# Shaping a Minibinder Against a Bacterial PTS EIIA Type-2 Domain

The binder covers a patch of a bacterial PTS EIIA type-2 domain-containing protein where helices, loops and a strand meet. Nonpolar side chains lie there among polar and positively charged ones. Every structure and binding outcome described here is computed, not measured.

Target sequence: MQVCDILTAHQVSVASEQEGVVRSKADALRRLAALLATGQQGVKSEDIERVLAERERLQSTGVGSGVAIPHGAMEGVERLIGAVLLCPKPIDFDAIDGAPVSILVAVIGPKRATGEHLKTLARISRLLRDETFRRRLLGASTGRAAFELIAAEEGRSVS

Starting binder, 73 residues: NEEEEFEEFIAKAEAFLLRYILTEDKEKRRELARKARKLFRSFRNSEISPEAKKAAEEQKEVVEEFIEEEEEQ

The two are predicted to dock like this:
Amino acid sequence: MQVCDILTAHQVSVASEQEGVVRSKADALRRLAALLATGQQGVKSEDIERVLAERERLQSTGVGSGVAIPHGAMEGVERLIGAVLLCPKPIDFDAIDGAPVSILVAVIGPKRATGEHLKTLARISRLLRDETFRRRLLGASTGRAAFELIAAEEGRSVS
Amino acid sequence: NEEEEFEEFIAKAEAFLLRYILTEDKEKRRELARKARKLFRSFRNSEISPEAKKAAEEQKEVVEEFIEEEEEQ
């Protein structure tokens, strides 16, 4: 399963749009929760936000190189779902390497899928390992353009 | 307490793995792999439930598999 398989273009957002820039870690989690909730019945954005925040308190998911991978597991979610938030103006996310974060990829999954959940998080890290790809992704002007870059990197671009 | 300590261990193991995979520099990745393995060796809380012990072992196995794959190719 690839990273683009847990996304649709509606779950990818660039914070340079008219929706306003992201200004803080809490704001980022709130925005990601709203993206994750899009198209989901019976799962509220506020509940997703709480789950992300609870996990974040245990250990920052800002894993380095400007990347954060907020995540959690919750009841009422039957499959892994994802969201991407791009912040051209990087934010303080309490990242492990002390750097500000500009690429956030969030994942919410079922409580009983711990192995699959971790493998998906690992695939996100592998995708974002390439600095050239991270720069290309941050150059996207819209969420759809960013989603297409992710899909291409995993399927058609082969590198 | 025990449950919270276990959750923090799991979260730290995740963070090490994700950072390891994100890192391009081979020498830095080897350092991170050593730290992750040290973390797993230091977790010896026999006071946790059998279910939690099983979950921790499953996560350790997943982390080791990813490290082995990255080190081989």
């Amino acid at each position: 399963m690839q990273v683009c398989d847990i996304l649709t273009a509606h779950q990818v957002s660039v914070a340079s749009e008219q929706e306003g820039v992201v200004r803080s870690k809490a704001d980022a989690l709130r925005r990601l929760a709203a993206l994750l909730a899009t198209g989901q019945q019976g799962v509220k954005s506020e509940d997703i936000e709480r789950v992300l925040a609870e996990r974040e308190r245990l250990q920052s998911t800002g894993v380095g190189s400007g990347v954060a991978i907020p995540h959690g597991a919750m009841e009422g979610v039957e499959r892994l779902i994802g969201a991407v938030l791009l912040c051209p103006k990087p934010i303080d996310f309490d990242a492990i390497d002390g750097a500000p974060v500009s690429i956030l990829v969030a994942v919410i999954g079922p409580k009983r899928a711990t192995g699959e959940h971790l493998k998906t998080l690992a695939r996100i890290s592998r995708l974002l390992r390439d600095e050239t790809f991270r720069r290309r992704l941050l150059g996207a002007s819209t969420g759809r353009a960013a989603f297409e870059l992710i899909a291409a990197e995993e399927g058609r671009s082969v590198s | 307490n025990e449950e919270e300590e276990f959750e923090e261990f799991i979260a730290k193991a995740e963070a090490f793995l994700l950072r390891y995979i994100l890192t391009e520099d081979k020498e830095k990745r080897r350092e991170l792999a050593r730290k992750a393995r040290k973390l797993f060796r230091s977790f010896r809380n026999s006071e946790i439930s059998p279910e939690a012990k099983k979950a921790a072992e499953e996560q350790k196995e997943v982390v080791e598999e990813f490290i082995e794959e990255e080190e081989e190719q």

The binder's first helix lays L17, L18, I21 and L22 against the target, while E14 pairs with target R55. From the third helix, V62 and F66 rest on target L118, K119 and A122, and E70 pairs with target R126 and R129. All replacements are made in the binder, and each variant is compared with the working design, the best so far.

## 1. L18→V/R19→L/E70→M

This variant underperforms the starting design in silico. The shorter V18 keeps target V63 but loses L121 and a backbone hydrogen bond to S125. L19 trades a hydrogen bond to the target V63 backbone for contact with I96, and neutral M70 gives up the salt bridges to target R126 and R129. Any of these losses could contribute.

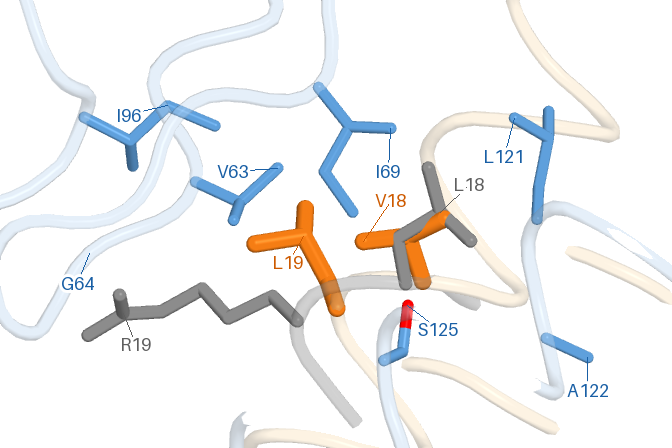
L18→V and R19→L near target V63, I96, L121 and S125, with old side chains gray, new ones orange and target residues blue. Each close-up shows one of several predicted models, with close polar atoms joined by dashes; the text goes by what most predictions agree on, which may be fewer bonds.

## 2. I21→F

I21→F outperforms the working design in silico and is carried forward. The ring meets the same target residues as isoleucine, A122, S125 and R126, although a backbone hydrogen bond to R129 disappears. Binder L18 also reaches target I69. A side chain without branching next to the backbone may settle better against this helix.

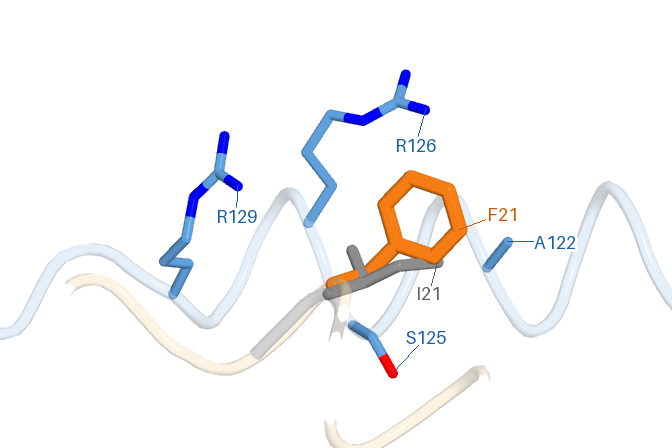
I21→F beside target A122, S125, R126 and R129.

## 3. L18→F/F21→Y/F66→W

In silico, this combination underperforms by a wide margin. F18 gains target H71 but loses I69 and the backbone bond to S125. Y21 keeps its neighbors, while W66, in the third helix, loses target L118 and K119. Every side chain grows, so crowding is plausible, but no single replacement can be blamed.

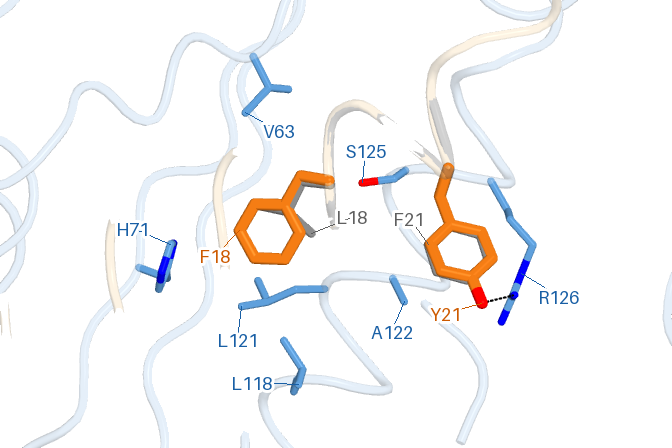
L18→F and F21→Y among target V63, H71, L121, A122, S125 and R126.

## 4. P50→Q

P50→Q matches the working design in silico and is not kept. Neither residue at this third-helix position makes lasting contact with the target.

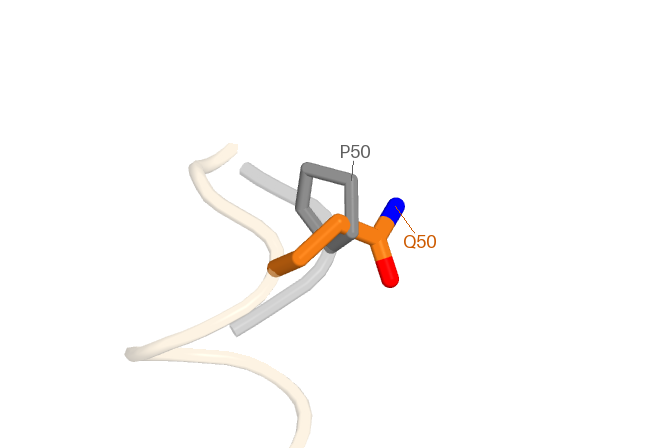
P50→Q, with no target residue close enough to draw.

## 5. L22→S/Q59→V/E70→Q

The variant greatly underperforms in silico. Small, polar S22 hydrogen-bonds to target S125 but abandons leucine's contacts with G64, V67 and L128. Binder V59 rests more fully on target L118, whereas uncharged Q70 only grazes R126 and R129. The lost nonpolar contacts and salt bridges probably outweigh the gains.

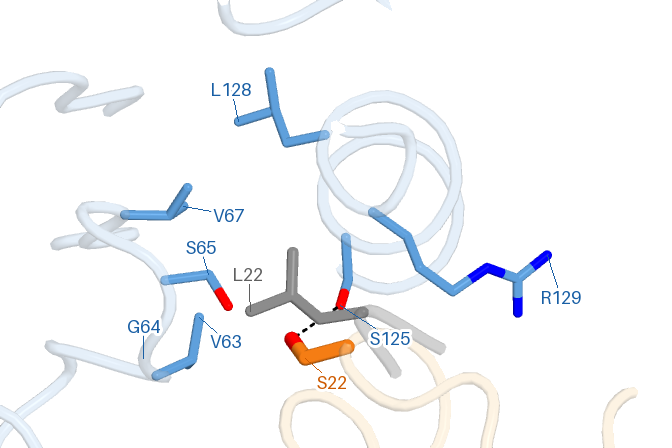
L22→S near target V63, G64, V67, S125 and L128.

## 6. T23→Q

In silico, T23→Q performs on a par with the working design, which stays. This loop position goes from brushing target R129 to forming a backbone hydrogen bond with it, to no evident benefit.

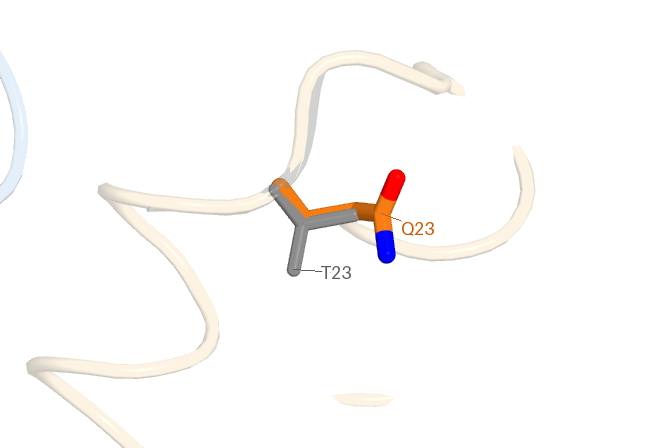
T23→Q, with no target residue near enough to show.

## 7. K12→N/L18→M/E24→A

Together these replacements outperform the working design in silico, and all are retained. In the first helix, N12 hydrogen-bonds to target Q59, which lysine scarcely reached. Flexible M18 preserves leucine's contacts and extends to target H71. In the loop, A24 still touches target R129 but removes a negative charge near target D130. Each change could help, and their shares cannot be separated.

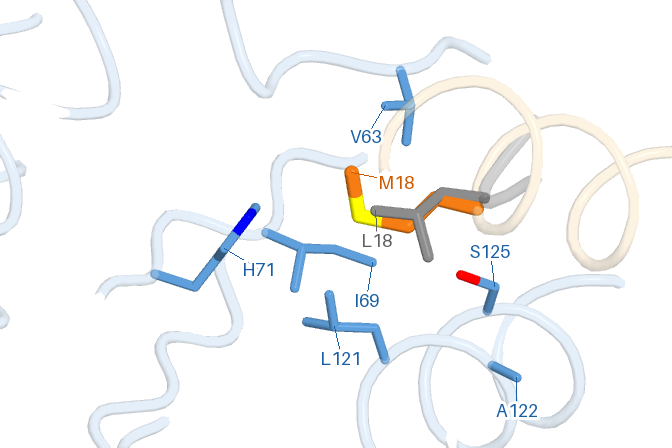
L18→M among target V63, I69, H71, L121 and S125.

## 8. F21→Y/L22→E/F66→I

This set underperforms severely in silico. Y21 exchanges a backbone bond to target R129 for a hydrogen bond to R126. E22 bonds to target S65 but loses all of leucine's packing, and I66 leaves target L118 and K119. Putting a charge at the largely nonpolar site of residue 22 is a likely cost, though it is not tested alone.

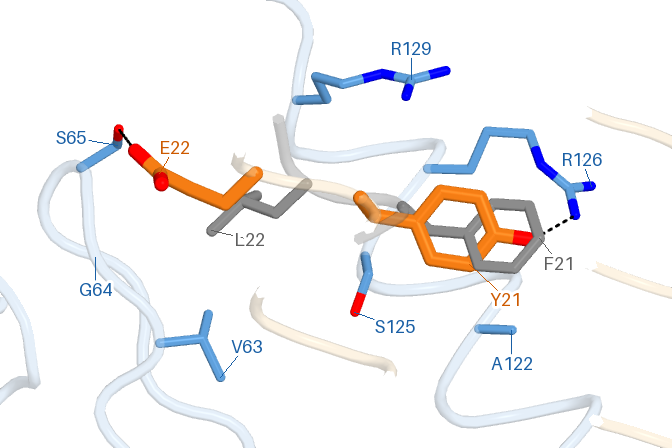
L22→E and F21→Y near target V63, S65, S125, R126 and R129.

## 9. F21→V/L22→V/E70→K

In silico, the variant heavily underperforms the working design. V21 no longer reaches target A122, and V22 retains only S125. K70 replaces the salt bridges with a positive charge beside target R129. Thinner packing and repulsion probably both count against it.

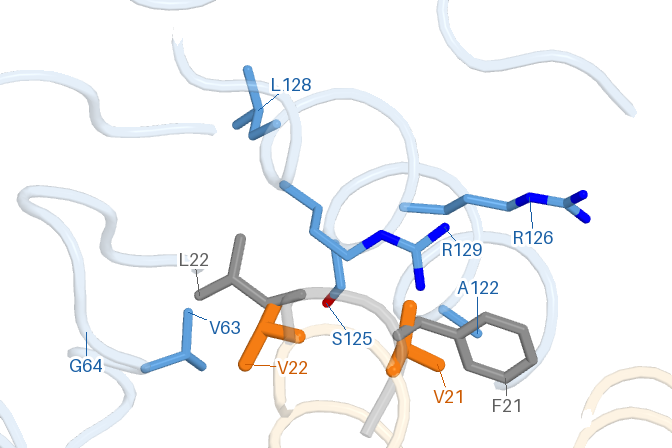
L22→V and F21→V near target V63, A122, S125, R126 and L128.

## 10. N1→S

N1→S makes no clear difference in silico and is set aside. The binder's first residue has no stable target contact in either form.

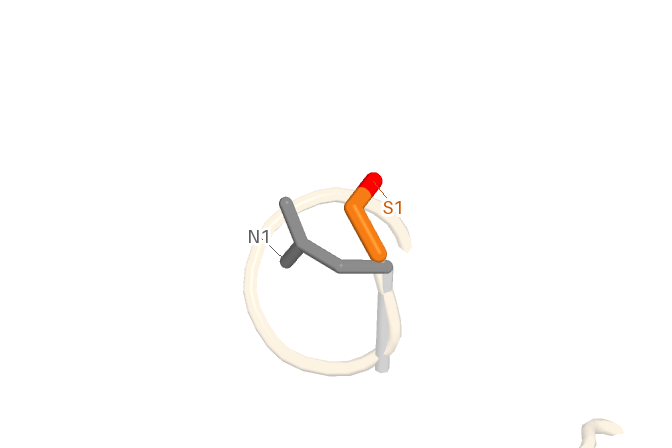
N1→S, with no target residue within drawing range.

## 11. F21→L

Leucine outperforms phenylalanine in silico and joins the working design. It keeps the contacts with target A122, S125 and R126 and the backbone bond to R129. Elsewhere, binder E14, V62 and F66 gain target L118, K119 and R126, respectively, while the binder's loop loosens from R129. Leucine, smaller than the ring and branched farther out than isoleucine, may let both contacting helices sit more snugly.

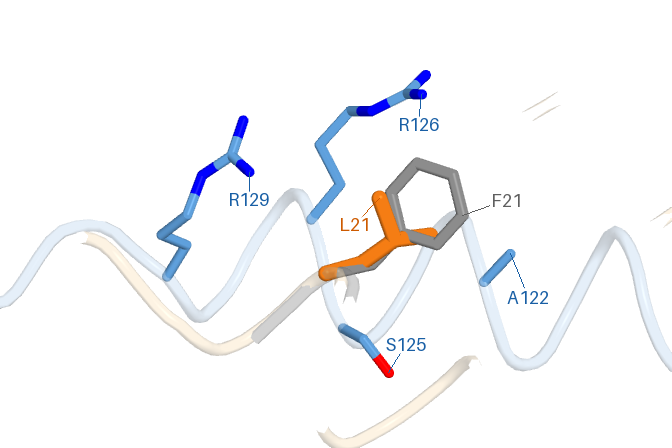
F21→L beside target A122, S125, R126 and R129.

## 12. F66→L

The same exchange at position 66 underperforms in silico. L66 keeps target K119 and gains L118 but loses A122 and R126, and binder L17 also slips off A122. The broad ring seems better able to span this stretch of target helix.

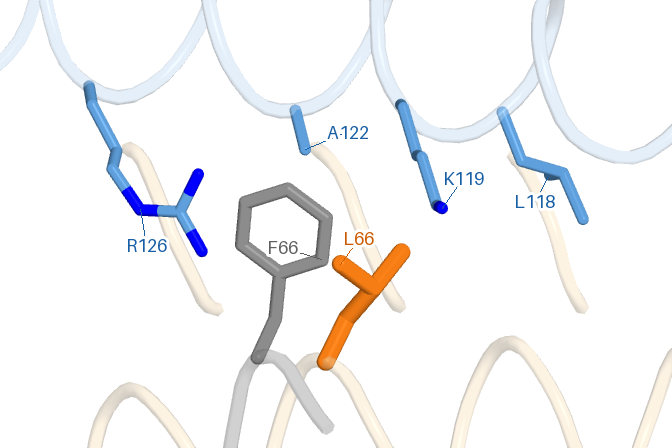
F66→L near target L118, K119, A122 and R126.

## 13. E4→M

With E4→M, in silico performance is essentially level, so the working design stands. Early in the first helix, neither side chain engages the target consistently.

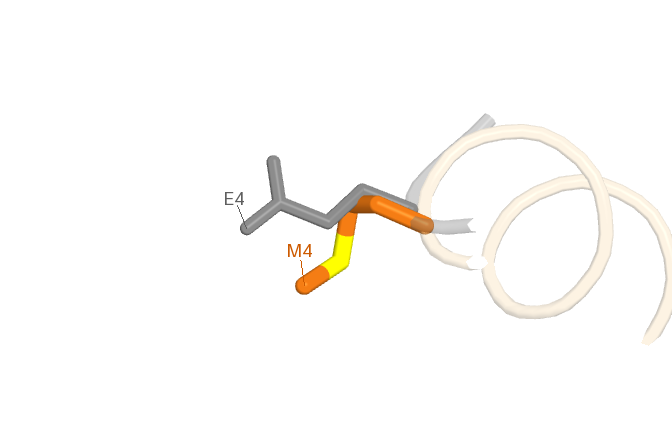
E4→M, with no target residue close enough to appear.

## 14. L17→M

This lone replacement underperforms dramatically in silico. M17 keeps target L118 and A122 and adds L121, but binder N12 loses its hydrogen bond to target Q59, and binder E14 leaves L118. The longer side chain may shift the first helix, although these modest contact changes do not fully explain so large a drop.

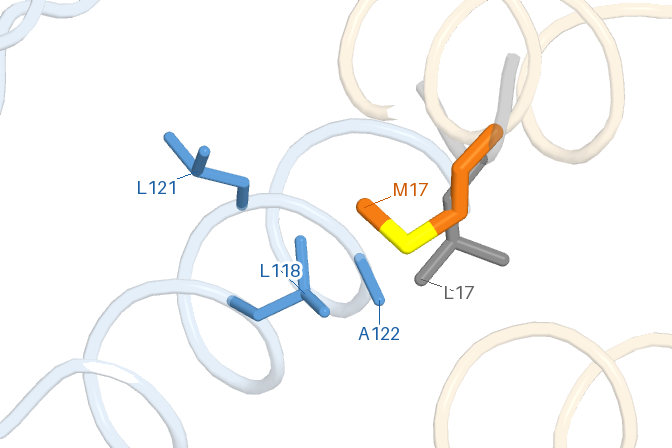
L17→M beside target L118, L121 and A122.

## 15. A15→S/T23→S/K54→D

The variant outperforms in silico and becomes the working design. The hydroxyl of S15, in the first helix, can pair with an amide, and a faint contact with target Q59 becomes a hydrogen bond. S23 only skims target R129, as threonine did, and third-helix position 54 stays clear of the target. Binder M18 loses target H71. The new bond is a plausible cause of the gain, but it is not isolated.

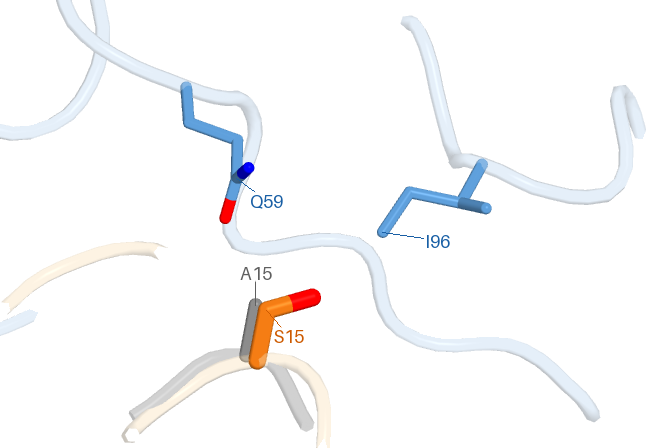
A15→S near target Q59 and I96.

## 16. L21→F/E51→S/A52→Y

In silico this combination roughly ties the working design and is not adopted. F21 adds contact with target R126 and binder M18 regains H71, but binder E14 loses target L118. Positions 51 and 52, in the third helix, make no sustained target contact. Leucine's earlier advantage does not show in this company.

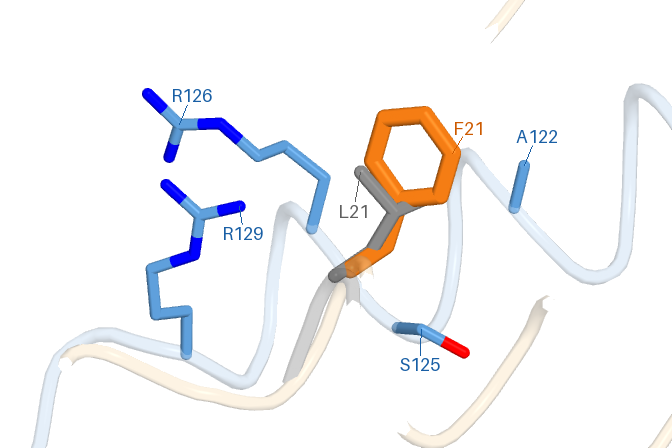
L21→F beside target A122, S125, R126 and R129.

## The resulting design

Variant 15 is the best overall. It far outperforms the starting design in silico, and its interface is predicted with confidence. It carries K12→N/A15→S/L18→M/I21→L/T23→S/E24→A/K54→D.

Final sequence: NEEEEFEEFIANAESFLMRYLLSADKEKRRELARKARKLFRSFRNSEISPEAKDAAEEQKEVVEEFIEEEEEQ

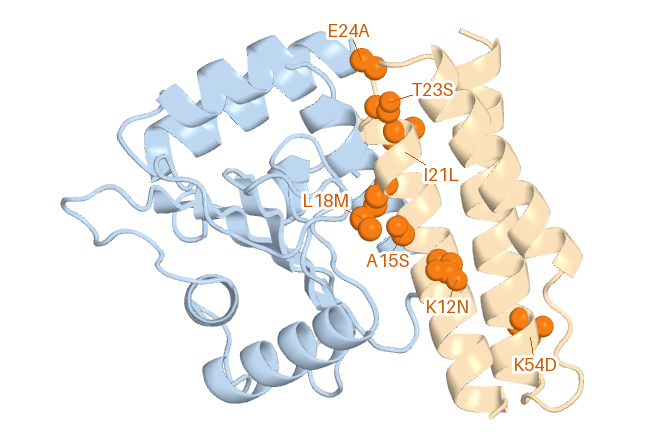
The final complex, with the target pale blue, the binder pale orange and side chains that differ from the start as orange spheres.

## What this target wants from a binder

The predictions favor a nonpolar core on the binder's first helix: leucine at 17 against target L118 and A122, methionine or leucine at 18 against V63, I69 and L121, leucine or phenylalanine at 21 against A122 and S125, and leucine at 22 against V63, V67 and L128. On the third helix they favor phenylalanine at 66, across target K119, A122 and R126.

Around this core, the best model uses complementary polar groups. Binder N12 and S15 bond to target Q59, E14 pairs with R55, and E69 and E70 pair with R126, with E70 also reaching R129. Positions 14 and 69 are never varied, so their support is structural only.

The clearest things to avoid are methionine at 17 and leucine at 66, each of which underperforms alone. Evidence from combined replacements also argues against valine at 18, 21 or 22, polar residues at 22, phenylalanine at 18, tyrosine at 21, tryptophan or isoleucine at 66, and losing the negative charge at 70. Single replacements away from the interface leave predicted binding about the same.